Antibody side chains against a helical site on a phage protein

The site on this phage protein mixes leucines and tyrosines with lysines and glutamates, mostly on helices. A binder faces the problem of covering oily surface without stranding the neighboring charges away from water.

Target sequence: MGENILNILRDLLQAARINGDKDRARNLQTMIGDLQRIDKNYVSRDQLVAYINSQLKAAEAAKQKAMKVGVEILVDEDYDRLLITLLQEYQPTQLNESQVRSYFAELVKLNPGITKGLLMKTIKQEYPGQYDGSMAAQIAGEFN

Starting antibody Fv: VH: QVQLQESGPGLVKPSETLSLTCTVSGFSGGFYFRHWVRQAPGKGLEWLGVIVSAEVSSYNTPFTSRLTISVDTSKNQFSLKLSSVTAADTAVYYCARTNFPFDAHWGQGTLVTVSS VL: EIVLTQSPDFQSVTPKEKVTITCRASQSVGSRLHWYQQKPDQSPKLLIKHATTLASGIPSRFSGSGSGTDFTLTINSLEAEDAATYYCQQHYSVPDTFGQGTKLEIK

The predicted pose of the binder on its target:
């Protein structure tokens, strides 16, 4: 069991209340409530990151729908900042293009007949969320 | 700092299976390759194999029929099973982890004695 | 498989002397050759990575040179604590292999 994200968010909520930051407190309460649907007592780092990414995707989709029909939507700038800040703090270290290329080269060394599919399966299993999928797929193609 | 610790029985009977687990703790970044290496008393280092995932591994040729290395990434553990052991398998067994850019971290080693 | 042959197998040396250990590979390993120090009852400790790069925390009296098939580990001014067995390892192709070791003792 790793660090419990609910405890971190509760500390942030308490700090927002002490500082009189009503927008931050509301947004943290909503986030805690949403995460507790996963587990009332324990939320992992990975679950927080997955939640944040889902929220960012949903916000972008709503923005695109509103633009398509010409309707204004209210942007909660504090919520957006909260999501981005938490993502930056808890997102796993990202692998760049050179690192992914070197990783696949090492896998080919271990298994010279390794397929593109197995390269992609391996990096997904071992470093989920730590690389750009389309970039990795392009690099995997370089190894035939 | 990355730390590795071997665990398992120190005494194994001939013809049985030697089973060890390496537990990895501490912060680490980059790519990880998980190795088992052994050293018979008074002898040099012998590389046994490496595992990246359940489907990507490589074993040293003399061991391909007897050795299984497995990994459990959710527990930060990887394991060695060596079947049909004889006195020749008596050694200090080390787990090690390498990464890119190259670095290497070794466990403290555990002596496994094969004796009746 | 790539065989690594170290020379000498054993050397007794006086403190402050320069010590040279060689490692010859049966085929080219480029620069994917590493050096380890192993003291009695301890695990191997990485000294030199990629033939020439000093590992973190290793004293500057240690150095490595070479590429391809011929590699050298040098200790410029031997200290008593350097009494150990030294191994080269190639990481160019599987199976990874080690040299047979060079044991250094202090006179």

All structures and outcomes here are a model's predictions, unverified by experiment. Numbering runs sequentially along each chain, without an antibody scheme. Each mutant is built on and compared with the reference, the best design so far.

Problem. The starting design has no reliable placement, so the contacts of heavy-chain Val56 in CDR-H2 are unknown. What does V56L do?

Solution. Predicted affinity is essentially unchanged, and valine stays. The mutant cannot be placed reliably either, leaving no contacts to interpret.

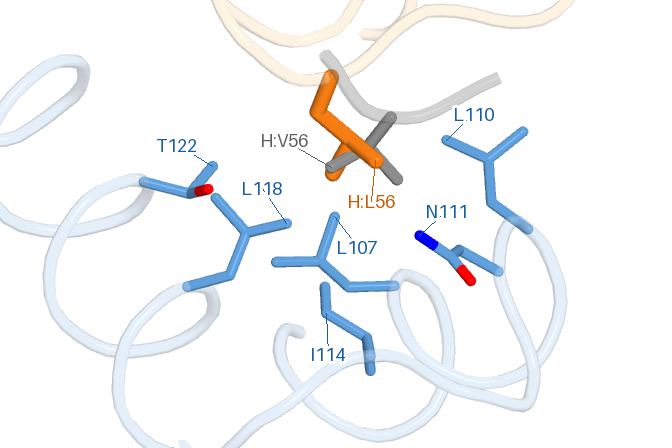
Heavy-chain V56L, with the old side chain gray, the new one orange, and target residues including Leu118 and Thr122 blue. In every panel, a dashed line is a polar contact in that particular model; a bond that most other predictions lack is treated as absent in the text.

Problem. Light-chain Ser93 in CDR-L3 likewise has no assignable partners. How does S93A, which removes its hydroxyl, fare?

Solution. It is predicted to improve binding and becomes the reference. The complex now has a defined arrangement, with Ala93 grazing target Lys109, though so slight a contact does not explain the gain.

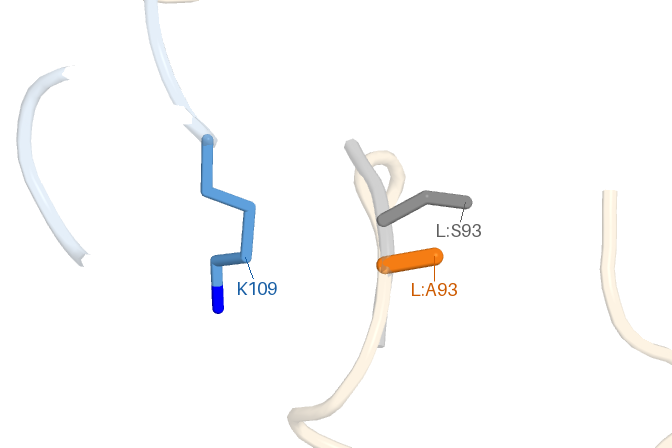
Light-chain S93A beside target Lys109.

Problem. Heavy-chain Ser53 in CDR-H2 lightly brushes target Thr122, Gln125 and Glu126. What follows from S53Y?

Solution. Predicted affinity falls. The antibody's placement becomes uncertain, perhaps because the aromatic ring needs more room than this spot offers.

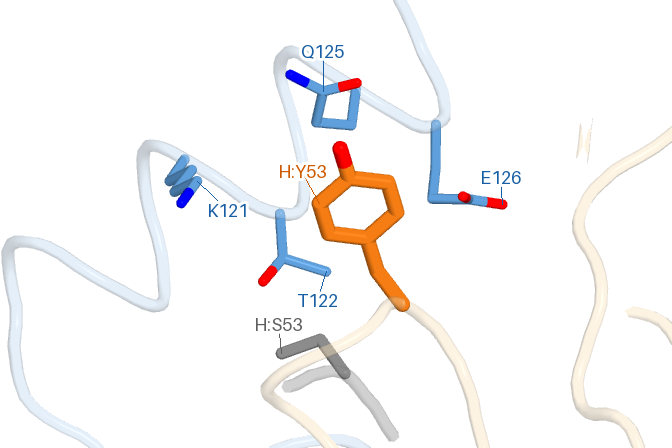
Heavy-chain S53Y with target Lys121, Thr122, Gln125 and Glu126.

Problem. Heavy-chain S53R puts a positive charge at the same position, near target Glu126. How does it compare with serine?

Solution. This mutant also scores below the reference and lacks a dependable placement. Since both tyrosine and arginine do worse, size is the likelier obstacle, and serine stays.

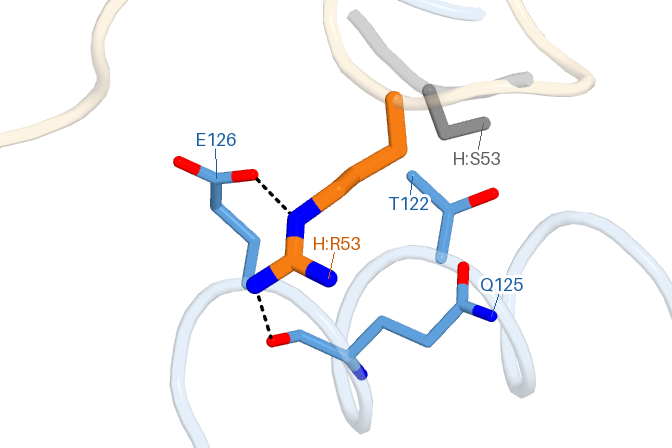
Heavy-chain S53R with target Thr122, Gln125 and Glu126.

Problem. Light-chain His91 in CDR-L3 makes a backbone hydrogen bond to target Lys109. What is the effect of H91D?

Solution. Predicted affinity rises sharply, making this the reference. Asp91 keeps the hydrogen bond, while heavy-chain Val52 gains contact with target Tyr103 and heavy-chain Phe100 loses contact with target Gln99. The negative charge may complement Lys109, but it also lies near target Glu106, so charge is an incomplete explanation.

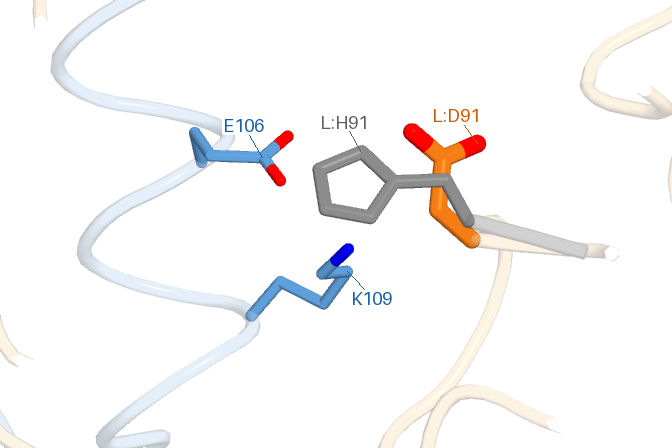
Light-chain H91D with target Glu106 and Lys109.

Problem. Heavy-chain Val50 in CDR-H2 rests against target Leu110. What happens with the larger hydrophobic side chain of V50W?

Solution. The replacement is predicted to impair binding severely. No trustworthy arrangement remains, suggesting that an indole cannot fit where valine meets the helix.

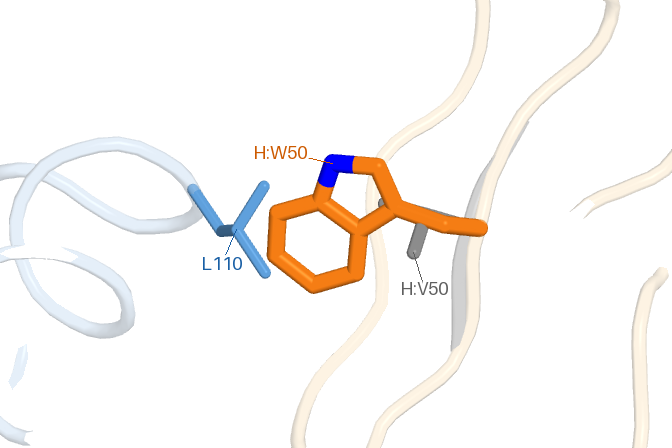
Heavy-chain V50W, superimposed on the reference's pose, with target Leu110.

Problem. Heavy-chain Val52, in the same loop, lies against target Tyr103 and Leu107. Where does V52W rank?

Solution. It scores far below the reference. The model no longer settles on a complex, plausibly because tryptophan forces apart closely fitted surfaces.

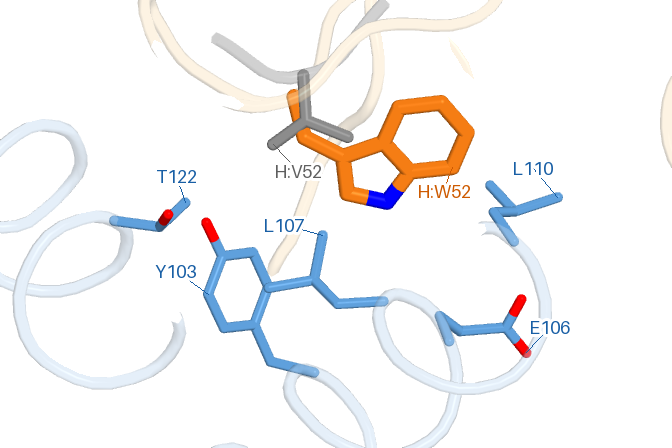
Heavy-chain V52W with target residues including Tyr103 and Leu107.

Problem. In the current reference, heavy-chain Val56 contacts target Leu118 and Thr122. What does V56Y bring?

Solution. Predicted affinity is much lower, and the placement is unresolved. This position may accept aliphatic side chains more readily than a long, polar-tipped ring, although leucine's neutral result comes from a design already lacking a clear placement.

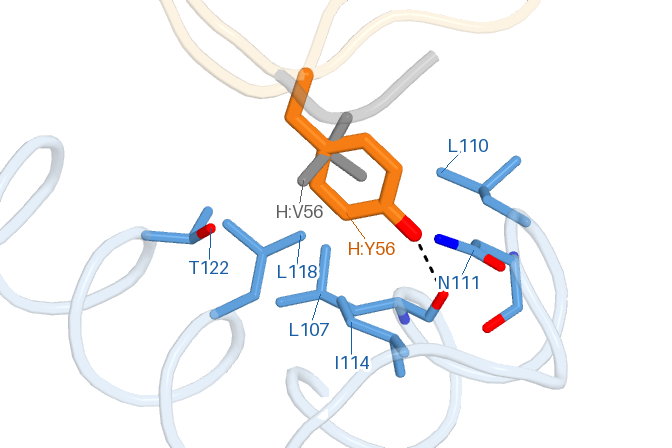
Heavy-chain V56Y with target residues including Ile114, Leu118 and Thr122.

Problem. Heavy-chain Glu55 in CDR-H2 touches target Leu118 and Lys121, forming a salt bridge with the lysine. What does reversing its charge with E55R do?

Solution. It is predicted to diminish binding. Arg55 still touches Leu118 but brings positive charge near Lys121. Trading attraction for repulsion probably outweighs a new backbone hydrogen bond from heavy-chain Gly30 to target Tyr127.

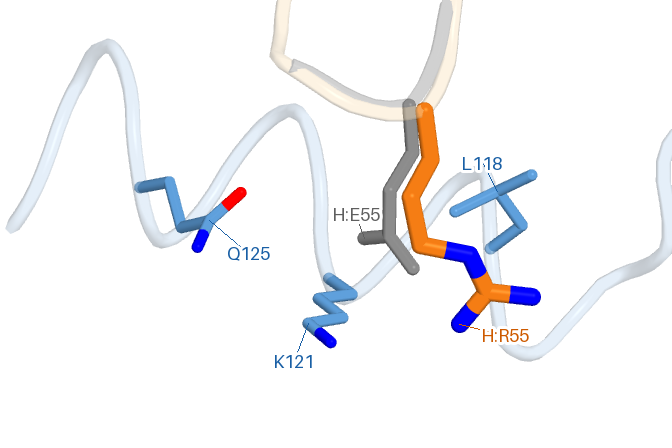
Heavy-chain E55R with target Leu118, Lys121 and Gln125.

Problem. Light-chain Val94 in CDR-L3 sits against target Lys109 and Leu110. How does lengthening it with V94M turn out?

Solution. The mutant scores about level with the reference, so valine stays. Methionine keeps both contacts. Heavy-chain Val56 picks up target Ile114 while heavy-chain Val52 loses target Tyr103, changes that may cancel.

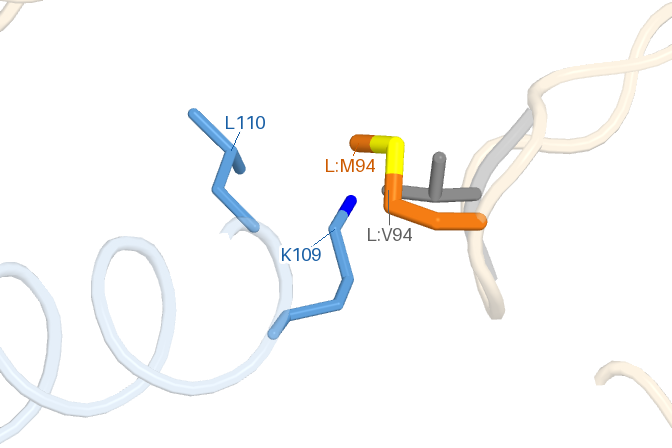
Light-chain V94M with target Lys109 and Leu110.

Problem. Heavy-chain Gly30 in CDR-H1 only just reaches target Tyr127. What comes of adding a side chain with G30S?

Solution. Predicted affinity holds roughly steady, and glycine is retained. Serine skims target Leu95 and Tyr127, and heavy-chain Phe31 gains a backbone hydrogen bond to Tyr127. That bond may merely substitute for one to water.

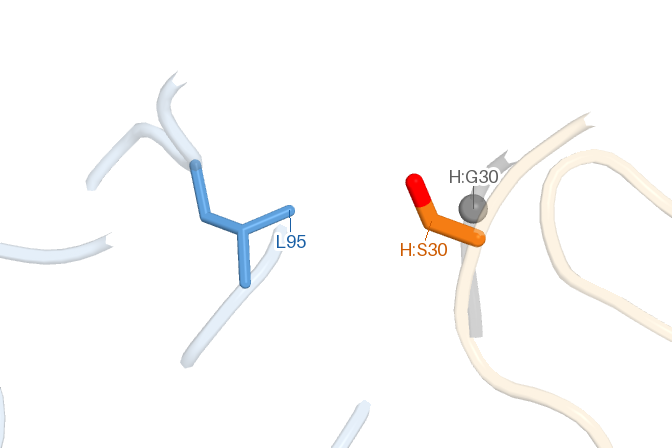
Heavy-chain G30S with target Leu95.

Problem. Light-chain Arg32 in CDR-L1 forms a salt bridge with target Glu106 but also lies near the positive target Lys109. Which way does R32E tip the balance?

Solution. Predicted affinity is lower. The new glutamate finds no consistent partner, which suggests that the bridge to Glu106 is worth more than relief from the nearby lysine.

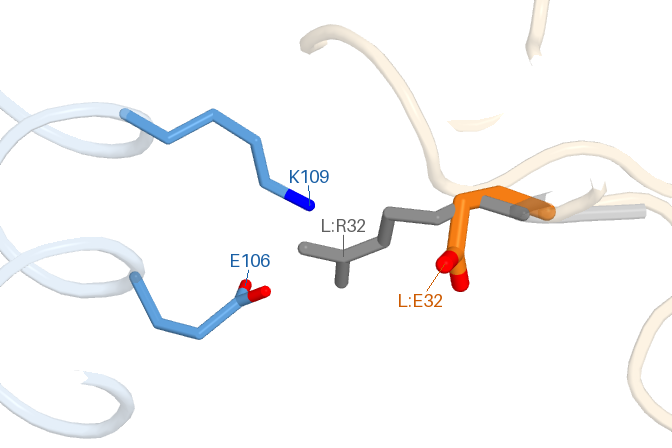
Light-chain R32E with target Glu106 and Lys109.

Problem. Heavy-chain Phe31 in CDR-H1 nestles against target Leu95, Gln99, Tyr103 and Tyr127. What happens when F31G removes its side chain?

Solution. The replacement is predicted to boost binding and is carried forward. Gly31 forms a backbone-to-backbone hydrogen bond with target Glu126. Heavy-chain Val52 trades target Tyr103 for Glu126, heavy-chain Phe100 takes up Tyr103, and heavy-chain Tyr32 loses its backbone hydrogen bond to target Tyr127. Removing the ring probably lets the loop's main chain approach the target.

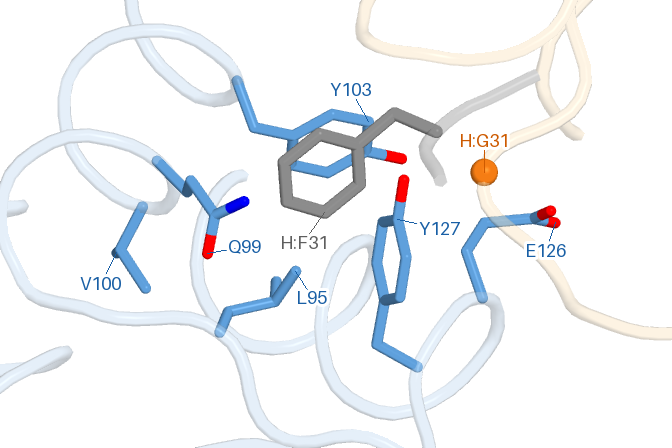
Heavy-chain F31G with target residues including Tyr103, Glu126 and Tyr127.

Problem. Heavy-chain Ser58 in CDR-H2 touches target Leu110. How does S58W fare?

Solution. Predicted affinity hardly moves, so serine stays. Tryptophan also contacts Leu110, but light-chain Val94 loses its contacts with target Lys109 and Leu110, possibly offsetting any benefit.

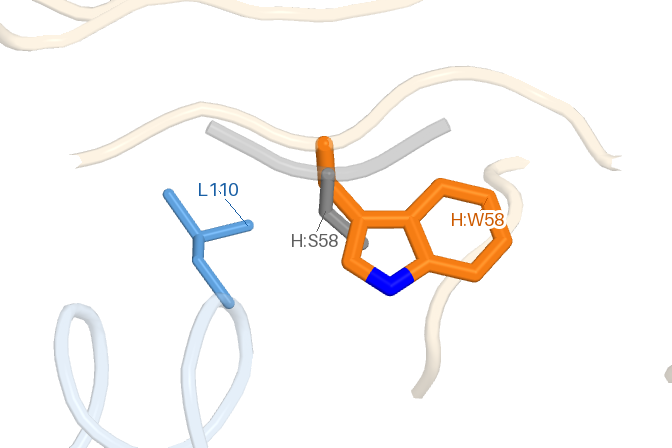
Heavy-chain S58W with target Leu110.

The best design overall combines light-chain H91D/S93A with heavy-chain F31G. Its predicted affinity is far higher than that of the start, and its interface is modelled with moderate confidence.

Final sequence: VH: QVQLQESGPGLVKPSETLSLTCTVSGFSGGGYFRHWVRQAPGKGLEWLGVIVSAEVSSYNTPFTSRLTISVDTSKNQFSLKLSSVTAADTAVYYCARTNFPFDAHWGQGTLVTVSS VL: EIVLTQSPDFQSVTPKEKVTITCRASQSVGSRLHWYQQKPDQSPKLLIKHATTLASGIPSRFSGSGSGTDFTLTINSLEAEDAATYYCQQDYAVPDTFGQGTKLEIK

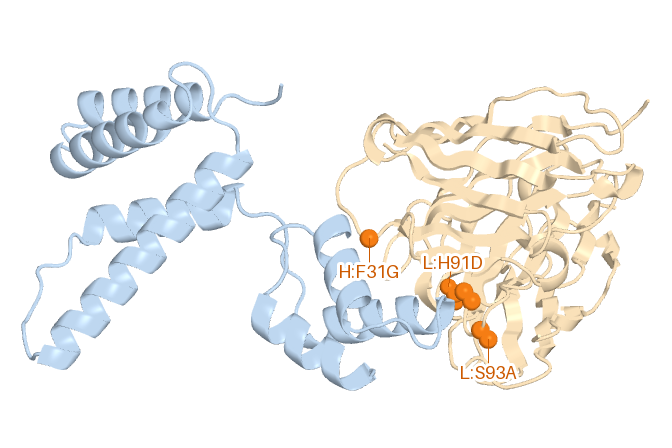
The whole final complex, with the target pale blue, the binder pale orange and the side chains that differ from the start as orange spheres.

The predictions favor a compact hydrophobic center. Heavy-chain Phe33 and Phe100 cover target Tyr103 and Glu106, while heavy-chain Val50, Val52 and Val56 supply small aliphatic partners for target Leu110, Leu107 and Leu118, respectively. Heavy-chain Ser58 and light-chain Val94 also meet Leu110 and gain nothing from the enlargements tried.

Around that center, the predictions favor matched charges: heavy-chain Glu55 with target Lys121, light-chain Arg32 with target Glu106 and, though never varied, heavy-chain Arg34 with target Glu126. They also prefer light-chain Asp91 and Ala93 near target Lys109, and heavy-chain Gly31 against the target backbone. They argue against reversing the charge of heavy-chain Glu55 or light-chain Arg32, against large aromatics at heavy-chain positions 50, 52 and 56, and against bulk at heavy-chain position 53.